Minibinder substitutions against a HEPN AbiU2-like protein

The site on this bacterial HEPN AbiU2-like domain-containing protein mixes aromatic and aliphatic side chains with polar groups, across helices and loops. The chemical problem for a 67-residue helical binder was to cover the greasy surface without stranding hydrogen-bonding groups. All structures and binding changes here came from a model's assessment of each variant's interface, not from measurement.

Target sequence: MAQFTVAHNDAADIDQLERLIADRTEATMFKLARVEYQHALYSASFAQYRQAHISLRLFFELSLCCILFSAHEIDIRLWLKDQKDSNWQSIINEQNGVFSKHFVGAFFEEMKEHCDQYRSLAKTLYRECSEFVHGNRQSYEGIDTEISYNPDVLEAWADRADTARLIVKFAFICRHLRDASAEVKNELEDLVLEGFGDLAPIQAIFED

Starting binder: MTKEESKERLLKAAKELHNFKQSEDGGDFSKFNSLIEAQVEAREVAYEDLGASSEEIQEVLEKALLN

Substitutions always refer to the binder, and each variant was built on the current lead.

1. Against the starting design, Y47R likely won on predicted binding. The helix 2 tyrosine had rested against target Y149 and P151. Arginine kept both contacts and hydrogen-bonded to Y149, while binder Q58 gained a bond to that residue's backbone. A long side chain with a donor tip plausibly suited this loop. Y47R was carried forward.

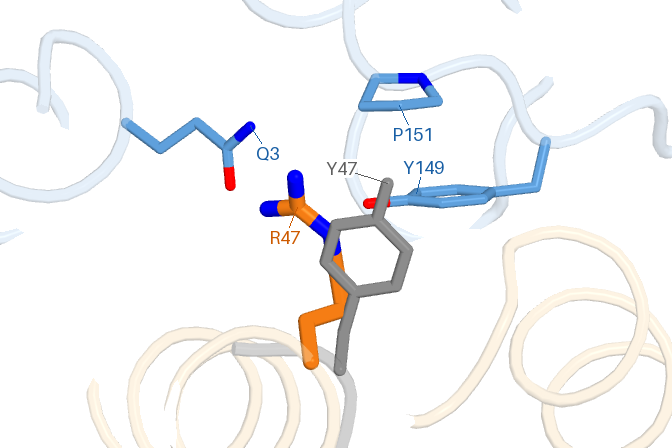
Y47R near target Y149 and P151, with the old side chain gray, the new one orange and target residues blue. Only one of the repeated predictions is pictured each time, with dashes for its possible hydrogen bonds; a bond that most other predictions lack is treated as absent in the text.

2. The Q58M/L61V variant, modelled with the target, was seemingly a far weaker binder. In helix 3, Q58 had bonded to the backbone of target I147 and Y149, and L61 had touched target F46. Methionine cannot donate such bonds and valine is shorter, but no reliable pose emerged to show what mattered.

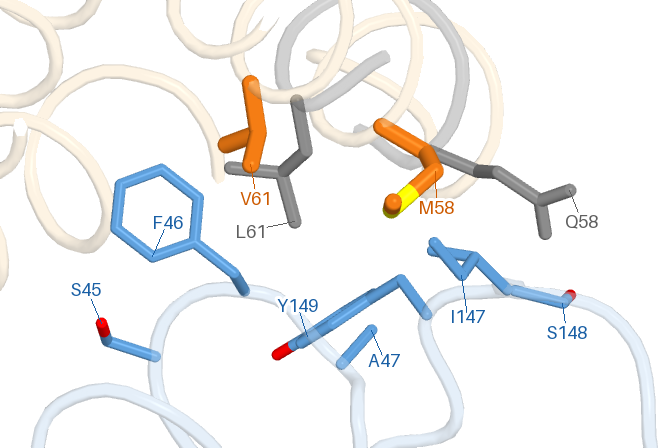
Q58M/L61V beside target F46, I147, S148 and Y149.

3. Carrying N33L/Q58T, the binder was predicted to attach more firmly. L33 in helix 2 met target A11, as asparagine had, but with a nonpolar surface. T58 kept the contact with target I147 and the bond to the Y149 backbone. Binder F29 also reached target A11, I14 and Y37. The credit could not be divided, and both substitutions entered the lead.

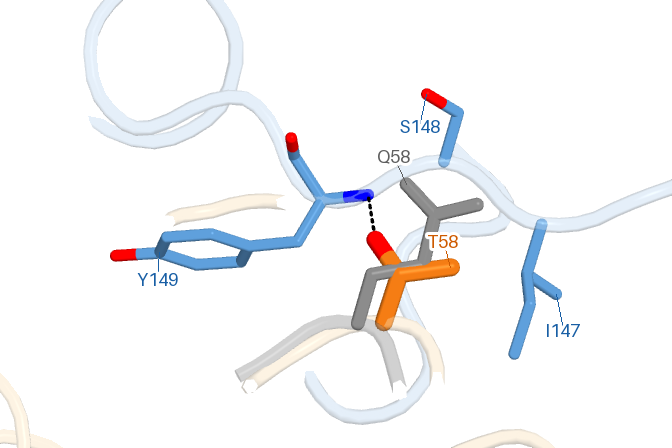
Q58T beside target I147, S148 and Y149.

4. Against the current lead, T58R lost heavily on predicted binding. Arginine still touched target I147 but gave up the hydrogen bond to the Y149 backbone. Since glutamine and threonine had both made that bond, the position seemed to need a donor of suitable reach.

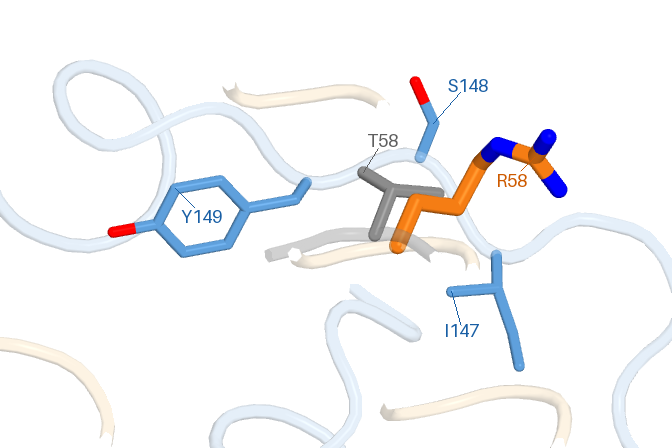
T58R beside target I147, S148 and Y149.

5. The K21M/V40F/S54D variant was a stronger binder in the model. In helix 1, M21 traded lysine's hydrogen bond to target H39 for packing along Q38, H39 and Y42. In helix 2, V40 had reached only target F4, whereas phenylalanine spread over M1, F4, T5 and H8. In helix 3, D54 settled against target Y149 and P151, which serine had only grazed. Broader coverage may explain the gain, though no substitution was isolated. All three were kept.

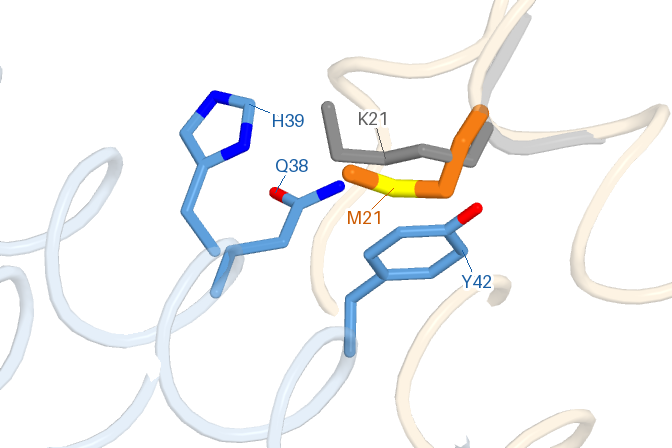
K21M beside target Q38, H39 and Y42.

6. With F32L/A52V, the binder was expected to attach less firmly. The F32 ring in helix 2 had spanned target Q38, L41 and Y42, while leucine reached only Q38. Loop position 52 made no lasting target contact with either side chain, so suspicion fell on the missing ring.

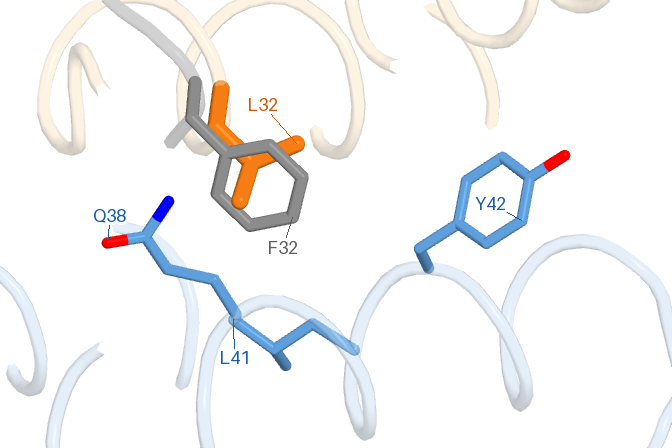
F32L beside target Q38, L41 and Y42.

7. F32L alone likely lost to the current lead on predicted binding. Contact with target L41 and Y42 vanished again, and binder M21 slipped off target Q38 and H39. Hydrophobicity was apparently insufficient here without the ring's breadth, which may also have supported its neighbour.

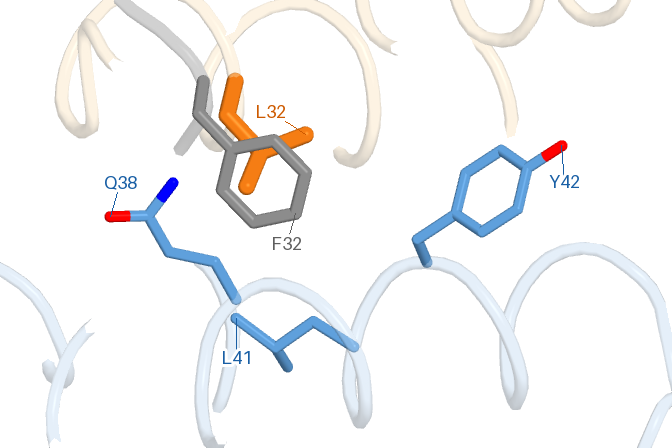
The single substitution F32L with target Q38, L41 and Y42.

8. The modelled I36V variant was seemingly no different as a binder. The shorter helix 2 side chain kept target F4 and H8 but released L41, while binder F29 regained target I14 and Y37, perhaps compensating. Binder Q39 lost a hydrogen bond to target S45 at no evident cost. The lead kept isoleucine.

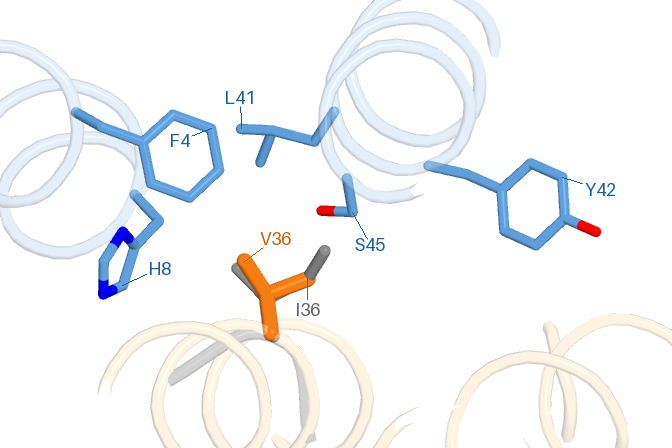
I36V among target F4, H8, L41, Y42 and S45.

9. Carrying Q22R/F32L, the binder was predicted to attach far less firmly. L32 again let go of target L41 and Y42. Position 22 in helix 1 had no persistent target contact before or after, so the contacts did not explain why the drop exceeded that of F32L alone.

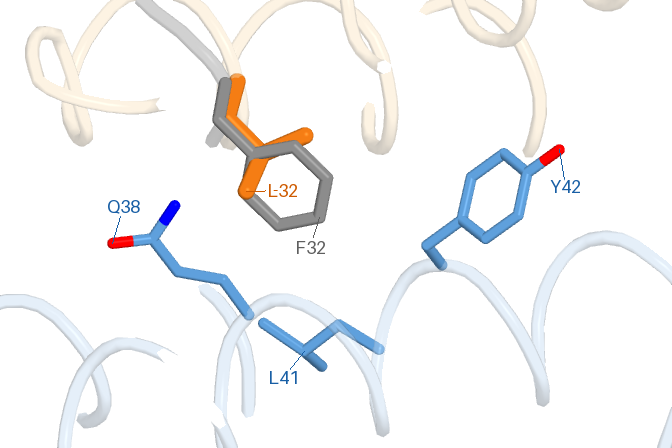
F32L from the Q22R/F32L variant, near target Q38, L41 and Y42.

10. Against the current lead, F32L/E37A likely lost on computed binding. Leucine once more retained only target Q38, and A37 in helix 2 just brushed target H8, where glutamate had made firm contact. Since F32L alone had fared similarly, the value of E37 stayed unresolved.

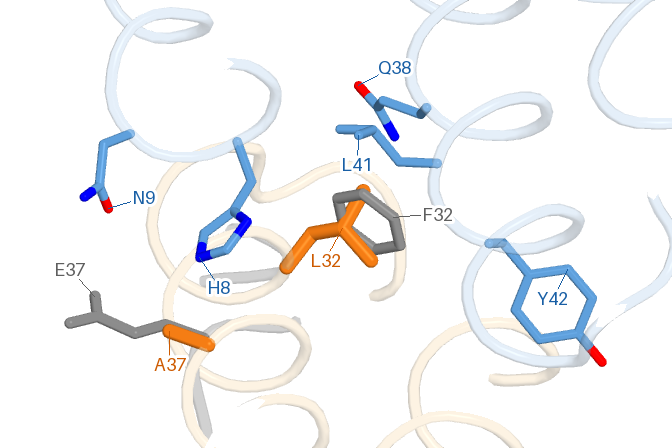
F32L/E37A with target H8, Q38, L41 and Y42.

11. The E62Q variant, modelled in the complex, seemed to bind about as well as the lead. Glutamine in helix 3 kept the contact with target I147 and added a bond to its backbone. That bond may merely have replaced one to water, and E62 was retained.

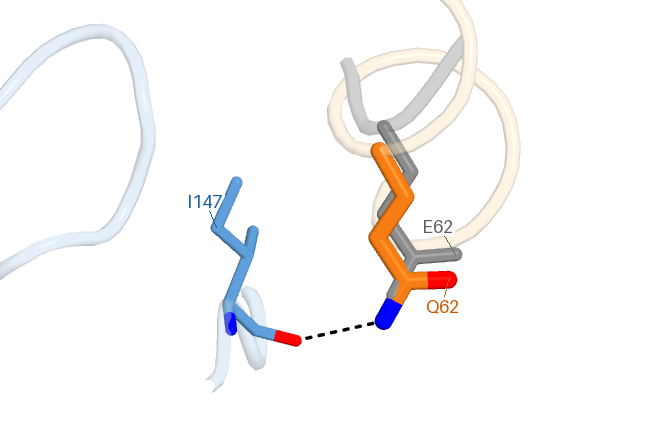
E62Q beside target I147.

12. With R43Y/R47L, the binder was expected to hold less firmly. In helix 2, Y43 stayed against target Y149 and bonded to the S45 backbone. L47 kept Y149 but exchanged target P151 for M1. Binder L17 also left target F46, and I36 left target F4. The pair seemed to shift the wider fit, and neither could be blamed alone.

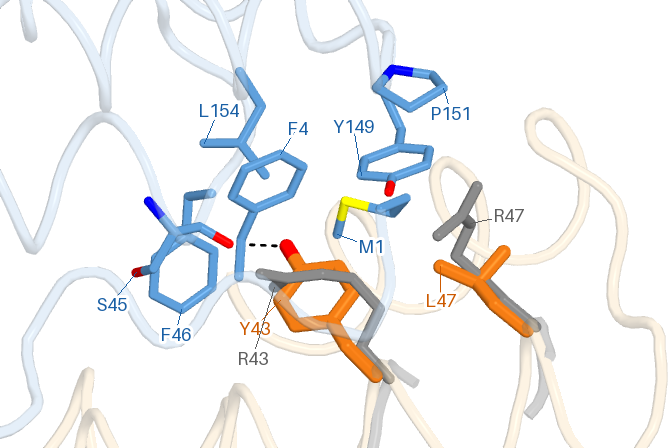
R43Y/R47L with target M1, S45, Y149 and P151.

13. A14R/L17F/F40Q lost badly to the current lead on predicted binding. A14 and L17 in helix 1 had both met target F46, and F40 had covered the target's N-terminal stretch. The model could not place the variant convincingly, so crowding at F46 and loss of the F40 ring remained only possible causes.

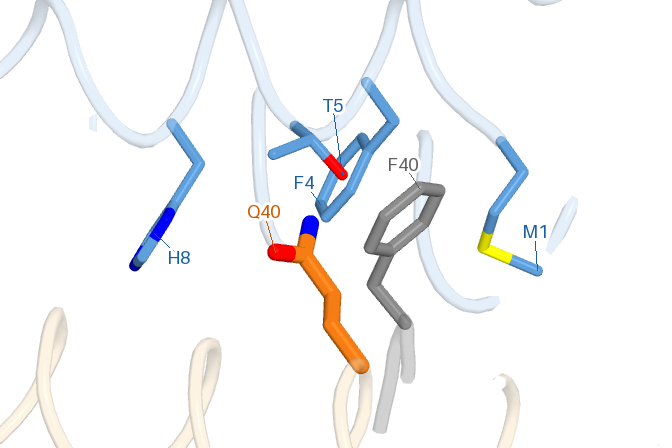
F40Q near target M1, F4, T5 and H8.

14. The modelled F40W/L61A variant was seemingly a weaker binder. Tryptophan touched target F4 and T5 and hydrogen-bonded to T5, but abandoned M1 and H8. Alanine only skimmed target F46, where leucine had nestled. Either loss of coverage could have outweighed the new bond.

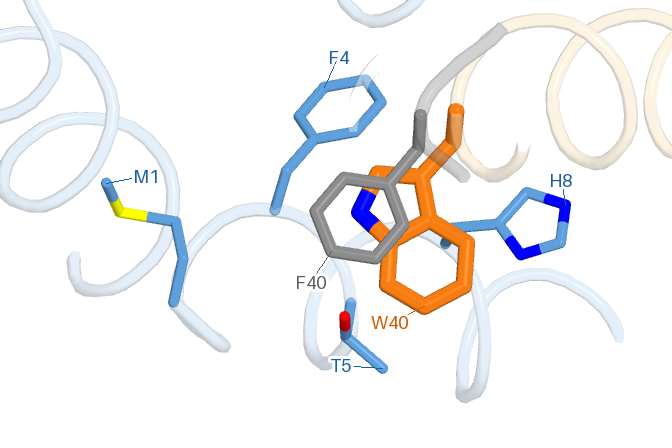
F40W near target M1, F4, T5 and H8.

15. Carrying A14P/L17Y, the binder was predicted to attach much less firmly. Both original residues had leaned on target F46, and the variant yielded no dependable pose. Proline could have disrupted helix 1, and tyrosine could have been too bulky.

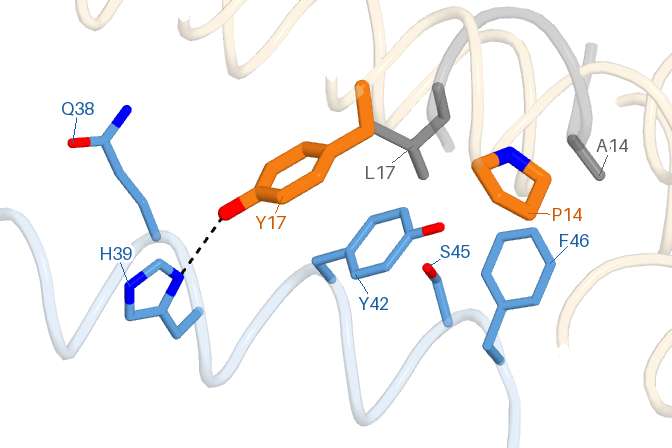
A14P/L17Y near target Y42, S45 and F46.

16. Against the current lead, M21H likely tied on predicted binding. Histidine gave up target Q38, stayed against H39 and Y42, and hydrogen-bonded to H39. Polar and nonpolar contacts seemed interchangeable at this spot, and methionine stayed.

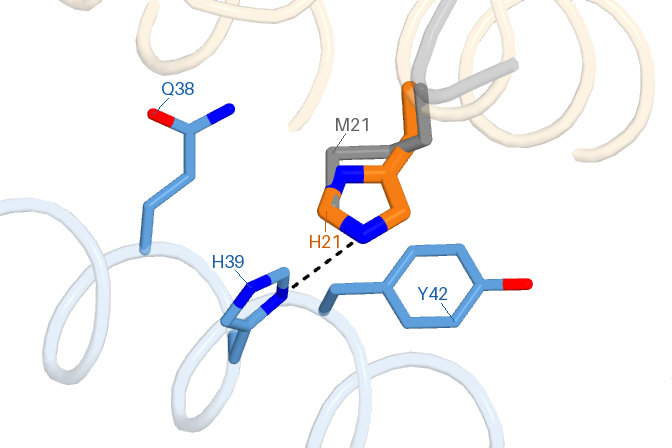
M21H beside target Q38, H39 and Y42.

17. The G26H/E37T/T58M variant was a far weaker binder in the model. H26 in the binder's loop preserved glycine's backbone bond to target Q38, and T37 bonded to target H8. M58 moved from target I147 to A47, S148 and Y149, losing the backbone bond. This echoed T58R, although losing a flexible glycine could also have hurt.

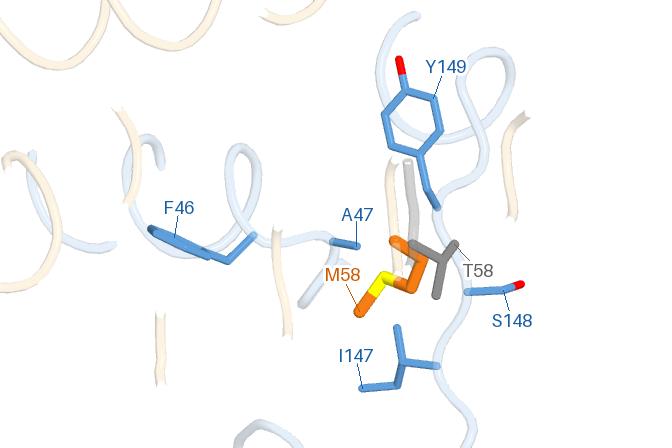
T58M near target A47, I147, S148 and Y149.

18. With D54P/T58I/L65Y, the binder was expected to attach far less firmly. P54 lost target P151 and scarcely reached Y149, while Y65 in helix 3 met target F46 as leucine had. I58 lay against target I147 and S148 but, lacking a hydroxyl, made no bond to Y149. That loss was again a plausible cause, though not an isolated one.

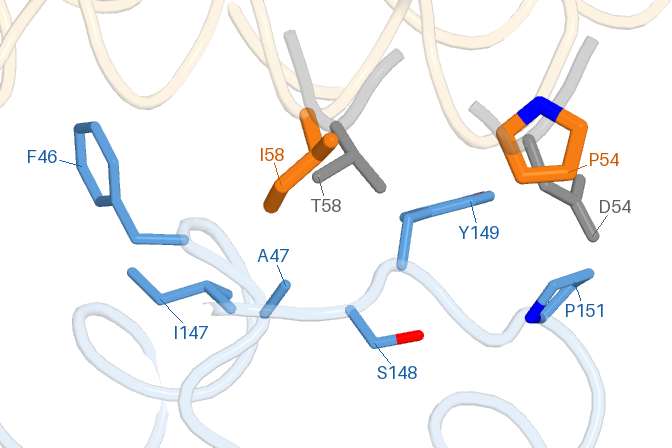
D54P/T58I near target I147, S148, Y149 and P151.

The best design was variant 5, carrying K21M/N33L/V40F/Y47R/S54D/Q58T. It had a confidently modelled interface and was predicted to bind far better than the start.

Final binder: MTKEESKERLLKAAKELHNFMQSEDGGDFSKFLSLIEAQFEAREVAREDLGASDEEITEVLEKALLN

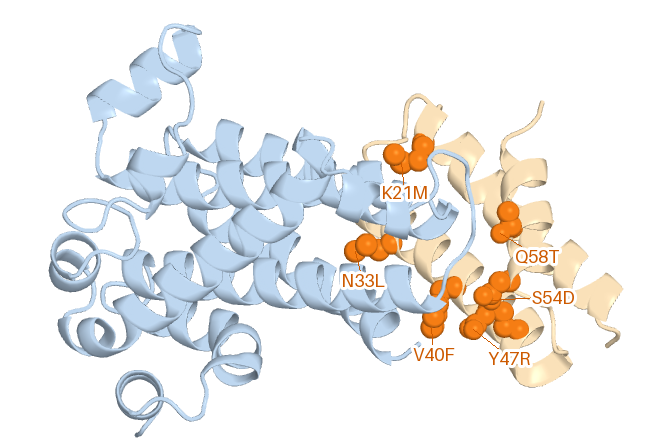
The final complex, with the target pale blue, the binder pale orange and side chains that differ from the start as orange spheres.

For this target, the predictions favored an aromatic ring at binder position 32, spanning target Q38, L41 and Y42, and a threonine or glutamine at 58 that bonds to the target's Y149 backbone. Leucine at 32, and arginine, methionine or isoleucine at 58, appeared only in variants predicted to be weaker. Arginine at 47 was preferred to tyrosine beside target Y149 and P151, although its hydrogen bond did not persist in the final model.

With less certainty, because they changed in groups, the predictions favored phenylalanine at 40 over the target's N-terminus, leucine at 33 and aspartate at 54. They also favored keeping binder A14, L17, L61 and L65 around target F46, and avoiding bulkier residues at 14 and 17, smaller ones at 61 and prolines in the helices. Positions 21, 36 and 62 tolerated the single substitutions tried, and a new hydrogen bond did not by itself ensure better predicted binding.